Student: What surface of the target does this nanobody cover?

Tutor: A largely helical face of a hemoglobin-like protein from Pseudomonadota, along with neighbouring loops. Every structure and change in binding here is a computational prediction, not an observation.

Student: The target is: MTDADTETPNPERTPYAIVGGEAVVRKLVDTFYDQMDEDPDFFGIRKLHPPSLATSREKLYMFLTGWLGGPPLYTAEFGHPRLRARHLPFAIGEAERDQWMTCMTQAMEVVGIPPEMRTQLEASFANTADWMRNKDG

The starting nanobody, numbered sequentially rather than by an antibody scheme, is: EVQLVESGGGLVQAGESLRLSCAASGSNSPFNFMGWYRQPPGKQREGVAAILPFGLTDYAESVKGRFAISKANAKNTVYLQMNSLRPEDTAVYYCKVGVGYRSYWGQGTQVTVSS

Predicted complex (target, then binder):
Amino acid sequence: MTDADTETPNPERTPYAIVGGEAVVRKLVDTFYDQMDEDPDFFGIRKLHPPSLATSREKLYMFLTGWLGGPPLYTAEFGHPRLRARHLPFAIGEAERDQWMTCMTQAMEVVGIPPEMRTQLEASFANTADWMRNKDG
Amino acid sequence: EVQLVESGGGLVQAGESLRLSCAASGSNSPFNFMGWYRQPPGKQREGVAAILPFGLTDYAESVKGRFAISKANAKNTVYLQMNSLRPEDTAVYYCKVGVGYRSYWGQGTQVTVSS
Repeated sequence: MTDADTETPNPERTPYAIVGGEAVVRKLVDTFYDQMDEDPDFFGIRKLHPPSLATSREKLYMFLTGWLGGPPLYTAEFGHPRLRARHLPFAIGEAERDQWMTCMTQAMEVVGIPPEMRTQLEASFANTADWMRNKDG
Repeated sequence: EVQLVESGGGLVQAGESLRLSCAASGSNSPFNFMGWYRQPPGKQREGVAAILPFGLTDYAESVKGRFAISKANAKNTVYLQMNSLRPEDTAVYYCKVGVGYRSYWGQGTQVTVSS
């Protein structure tokens, strides 16, 4: 018998579970960074990263996993993500936000995230990316 | 149409506290962002504190440990508790909320911290 007065997040209803869990989140992150590395349209955000994207891939995978309601991989290893503080050293305006969003949206389509979930995630990513902007323009 | 009502600003002495409130109304959809920005005199608007999608809170480094963002879901209200205020915290403070891809801004409330 389930406890009627206890509210526990249902793991099968998290965005993490709905998109397909570990395998899909990993594929999403890899697709995102492969696109950023290969397509000159994303040079504006690529140039903000080190020559190797290996650490970036792992950190984004860990962050997204926990943020979408999966295991708290990032916080368990690194603590609070400090998103705005970590992005402050980089000039992040509207162009960089838009490139990041385009790159992520394309990756979600390639991976095959269901359309309703894509719409929800795109809105969530857009607001989060805008929070990291630190210049007008 | 989403409407935001900000309150709680004013003039205080350095070291004192203020609590800002922003009541949001007019949306049939949940807010996926609630946050505070500020614009100091003669400077660009800057992010201060936010409740991001899926509940992650985040702060500008300059206010971390002094400011606390919170919300009351039943009231669709976001708060900014500002402690240990400093003259450099003087600014117009703006509430921002997000619904889907759309962002909405309050009119701003003045906070002035005297030394």

The first step is L56→Y/Y101→L/S103→G on the binder. CDR2's L56 nestles among the target's F63, W67, H80, P81 and L83. In CDR3, Y101 hydrogen-bonds to E122 and touches A123 and A126, while S103 grazes N127. Is this favourable?

Tutor: It is predicted to be strongly unfavourable. Y56 reaches T75 but loses W67, H80 and L83, and binder P53 loses its backbone hydrogen bond to W67. Tyrosine may be too bulky here, though the changes aren't separated.

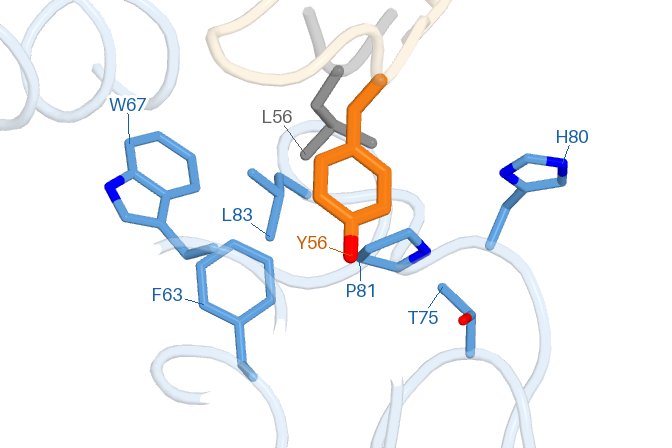
Binder change L56→Y near F63, W67 and P81, with the old side chain gray, the new one orange and target residues blue. Each close-up shows one of several predicted models, with close polar atoms joined by dashes; the text follows the consensus of the predictions, so the two can differ.

Student: Does F33→R/L56→Q damage binding? CDR1's F33 rests against the target's N127 and W131, and L56 fills its mostly hydrophobic niche.

Tutor: Predicted binding suffers badly, and the nanobody has no reliable placement. Putting polar groups into two greasy contacts is a plausible cause.

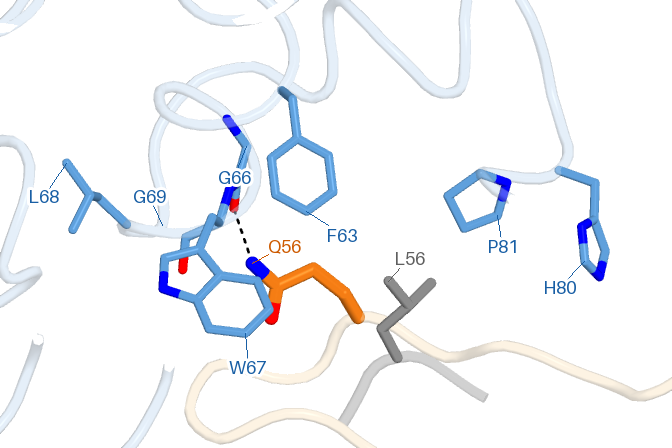
L56→Q near the target's F63, W67 and P81.

Student: Is binding gained or reduced with T57→L/Y101→L? CDR2's T57 makes a backbone hydrogen bond to target H80, and Y101 lies along E122, A123 and A126.

Tutor: Gained, in the prediction, so this becomes the running best. L57 keeps the backbone bond, and L101 touches only A123. The contacts don't explain the gain, but the hydrogen bond to E122 appears dispensable.

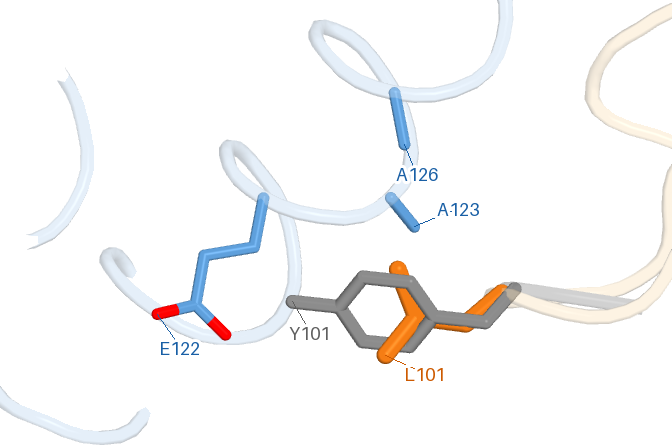
Y101→L beside the target's E122, A123 and A126.

Student: With those carried forward, is N32→T/F33→A/F54→L the better binder? N32 hydrogen-bonds to target N127, F33 meets N127 and W131, and CDR2's F54 covers P15, W67, L68 and S124.

Tutor: No, it is predicted worse. T32 keeps the hydrogen bond, but A33 loses W131, and L54 holds only W67 and L68. The smaller side chains probably leave hydrophobic surface uncovered.

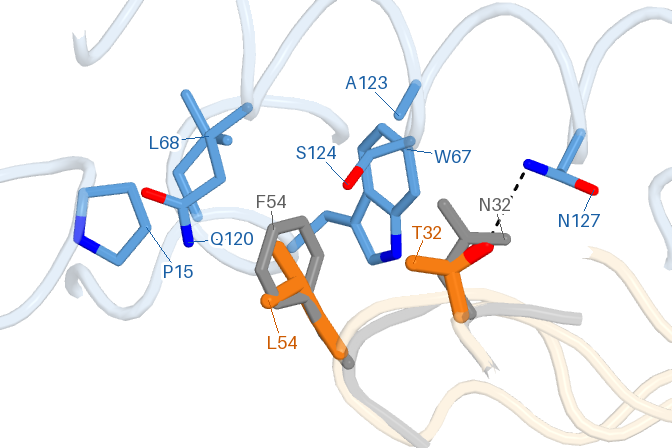
F54→L and N32→T with the target's P15, W67, L68 and N127.

Student: Is N32→L/A50→I/L56→M favourable? N32 bonds to N127, CDR2's A50 sits against W131, and L56 lies by F63 and W67.

Tutor: The prediction is highly unfavourable, with no dependable binding arrangement. Leucine cannot make asparagine's side-chain hydrogen bond, isoleucine may crowd W131, and methionine is longer and floppier than leucine. Any could contribute.

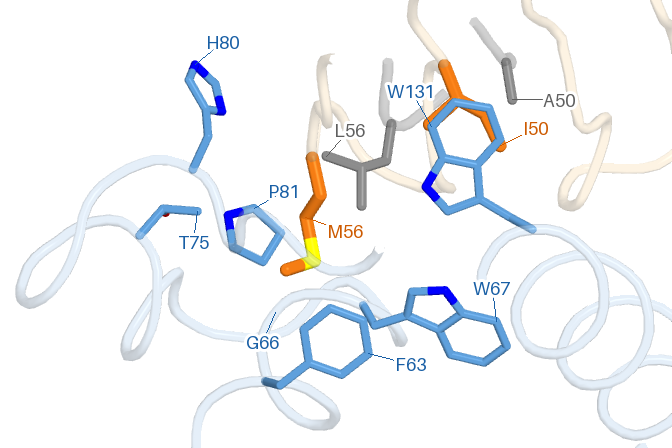
L56→M and A50→I with the target's F63, W67 and W131.

Student: Does A50→L/D58→N hurt? A50 touches W131, while CDR2's D58 hydrogen-bonds to W131 and the backbone of L83 and R84.

Tutor: Yes, expected binding falls sharply, and the placement is again uncertain. Position 50 may lack room, and asparagine removes a charge well suited to accepting hydrogen bonds.

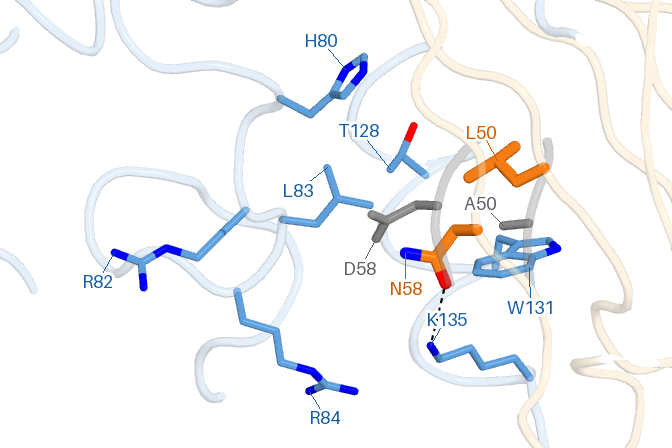
D58→N and A50→L with the target's L83, R84 and W131.

Student: Is binding gained or reduced with F33→Y/G100→P? F33 contacts N127 and W131, and CDR3's G100 has a backbone hydrogen bond to N127.

Tutor: Greatly reduced, as modelled. Y33 keeps both contacts, but P100 loses the bond and touches A123 instead. Proline's rigid backbone may distort the loop, though the added hydroxyl at 33 could also cost something.

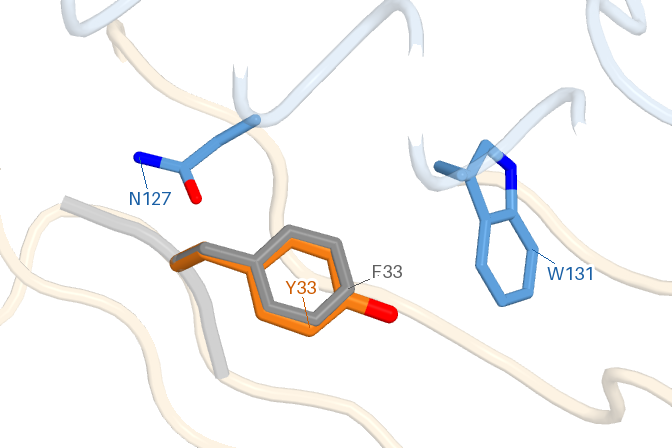
F33→Y beside the target's N127 and W131.

Student: Would L52→F/L57→R/D58→R bind better than the running best? CDR2's L52 lies against T128 and W131, L57 bonds to H80, and D58 links L83, R84 and W131.

Tutor: No, it is predicted far worse. The nanobody shifts, and F52 adds W67 and N127. R57 loses H80, while R58 trades aspartate's hydrogen bonds for one to W67's backbone. Long, positive side chains probably fit poorly beside the target's R82 and R84.

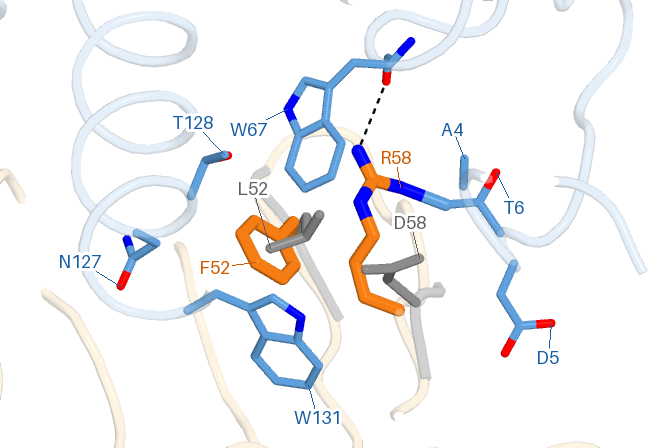
D58→R and L52→F near the target's W67, T128 and W131, with the old binder laid onto the new pose.

Student: How favourable is L52→I/L56→F? L52 spans T128 and W131, and L56 reaches from F63 and W67 to L83.

Tutor: It is computed to be very unfavourable. I52 loses T128, and F56 retains only H80 and P81. Both remain hydrophobic, so shape seems to matter as well as greasiness.

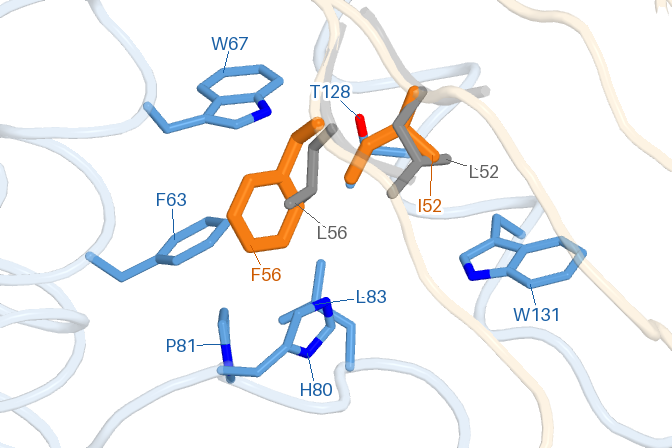
L56→F and L52→I with the target's F63, W67, P81, T128 and W131.

Student: Does L52→F/F54→N/L101→F damage binding? L52 meets T128 and W131, F54 covers the patch around L68, and L101 touches A123.

Tutor: It does, severely, in the prediction. F52 adds L83, but N54 keeps only W67, F101 merely brushes A123, and P53's backbone bond to W67 disappears. Leaving the hydrophobic patch bare is one likely cost.

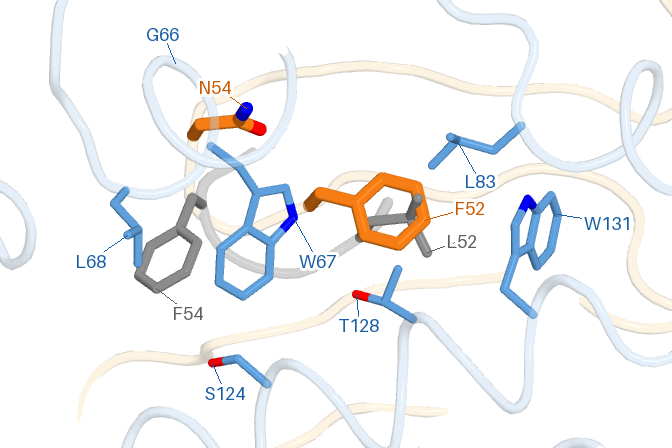
F54→N and L52→F with the target's W67, L68, L83 and W131.

Student: Is binding gained or reduced by G100→V/L101→P? G100 bonds to N127, and L101 rests on A123.

Tutor: Predicted binding is reduced. V100 touches A123 but loses the bond, and P101 makes no lasting contact. Valine and proline both give up that bond at 100, suggesting it depends on glycine's flexibility.

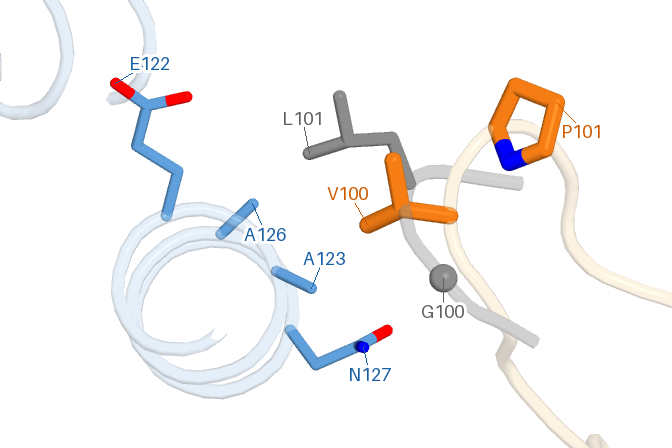
G100→V and L101→P near the target's A123 and N127.

Student: Is P53→A/G55→D the better binder? In CDR2, P53 touches W67 and S124 and has a backbone bond to W67, while G55 has no consistent contact.

Tutor: No, it is predicted worse. A53 keeps those interactions and D55 adds none, but F54 loses S124 and L56 loses H80. Proline and glycine may shape the turn that positions their neighbours.

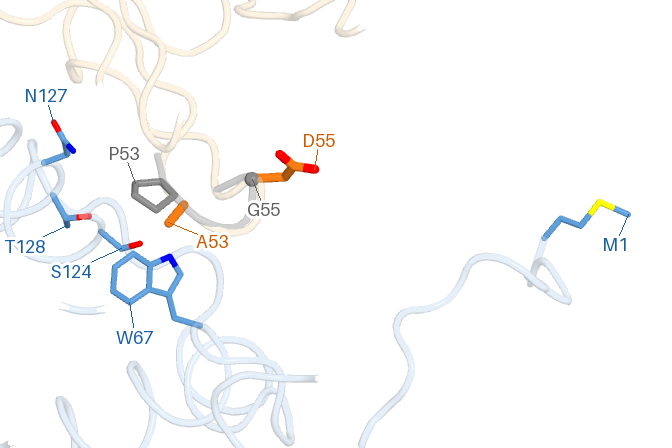
P53→A and G55→D near the target's W67 and S124.

Student: Is F54→Y/D58→S favourable? F54 covers P15, W67, L68 and S124, and D58 bonds to L83, R84 and W131.

Tutor: Markedly unfavourable, by prediction, and the nanobody moves. Y54 keeps its contacts and adds a hydrogen bond to S124, while S58 holds only W131. Losing the links to the L83 loop may outweigh the new bond.

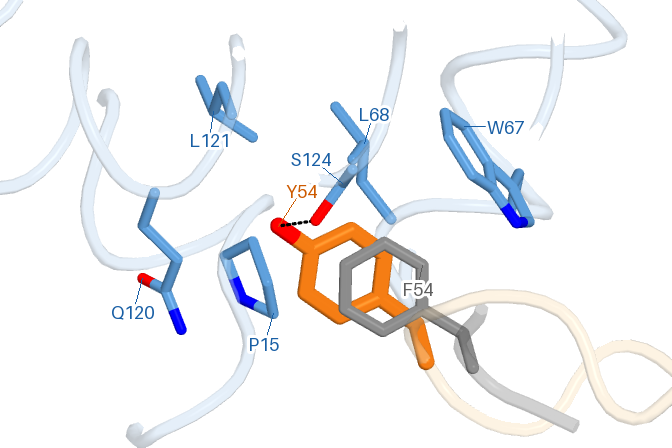
F54→Y with the target's P15, W67, L68 and S124.

Student: Does P53→A/F54→N/L101→F harm binding? P53 bonds to W67, F54 covers the L68 patch, and L101 touches A123.

Tutor: Yes, modelled binding suffers. F101 adds E122, but A53 loses the backbone bond, N54 touches only W67, and L56 slips off F63 and W67. CDR2's hydrophobic grip seems to loosen.

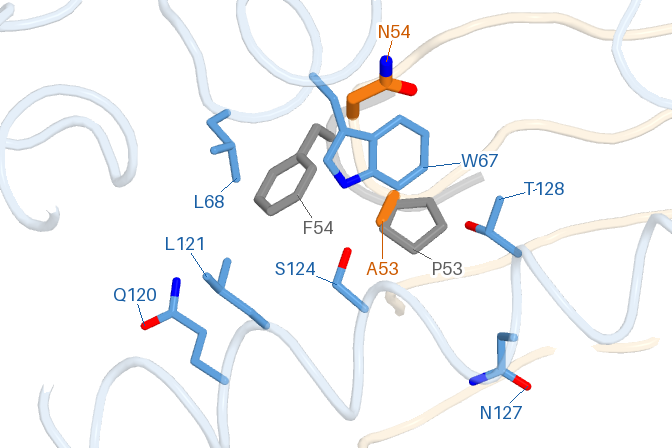
F54→N and P53→A with the target's W67, L68 and S124.

Student: Is binding gained or reduced with F31→L/F33→I/F54→G? CDR1's F31 has no persistent contact, F33 meets N127 and W131, and F54 covers P15, W67, L68 and S124.

Tutor: Gained, in the prediction, making this the running best. The nanobody shifts, and L31 takes over F54's patch, also reaching Q120 and L121. I33 keeps N127 and W131. Backbone hydrogen bonds form from G54 to W67 and from framework G47 to target N134, while N32 and P53 lose their hydrogen bonds. Glycine probably makes room for L31, though no variant isolates either change.

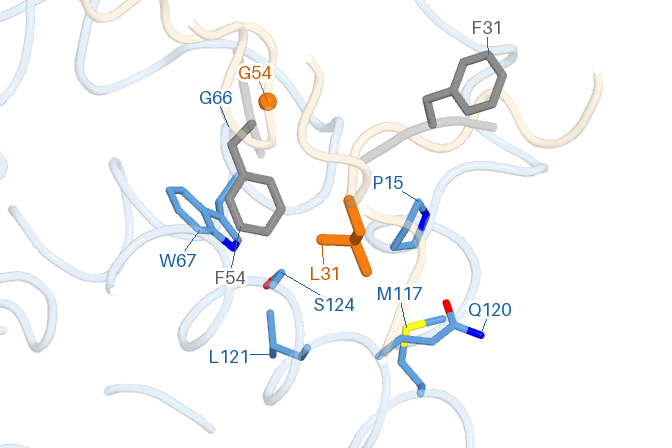
F31→L and F54→G with the target's P15, W67, Q120 and L121, the old binder laid onto the new pose.

Student: Which design is best overall?

Tutor: That one, carrying F31→L/F33→I/F54→G/T57→L/Y101→L. It has a confidently modelled interface and is predicted to bind far better than the start.

Its sequence is: EVQLVESGGGLVQAGESLRLSCAASGSNSPLNIMGWYRQPPGKQREGVAAILPGGLLDYAESVKGRFAISKANAKNTVYLQMNSLRPEDTAVYYCKVGVGLRSYWGQGTQVTVSS

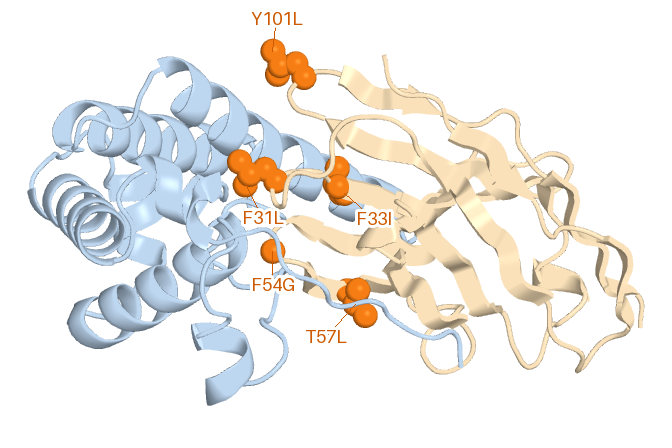
The whole final complex, with the target pale blue, the binder pale orange and side chains that differ from the start as orange spheres.

Student: What does this target want from a binder?

Tutor: The predictions favor hydrophobic cover for the target's P15, W67 and L68, best supplied here by binder L31 paired with G54. They favor leucine at 56 against F63, W67 and P81, and a nonpolar cradle for W131 from I33, Y37, A50 and L52.

Polar anchors complete the interface. Binder D58 hydrogen-bonds to W131 and now forms a salt bridge with K135, K96 pairs with D130, and the backbones of L57 and G100 bond to H80 and N127.

Since changes came in groups, the cautions are inferences: avoid enlarging 50, reshaping leucine 52 or 56, replacing aspartate 58 or glycine 100, and shrinking 54 without another residue to cover its patch.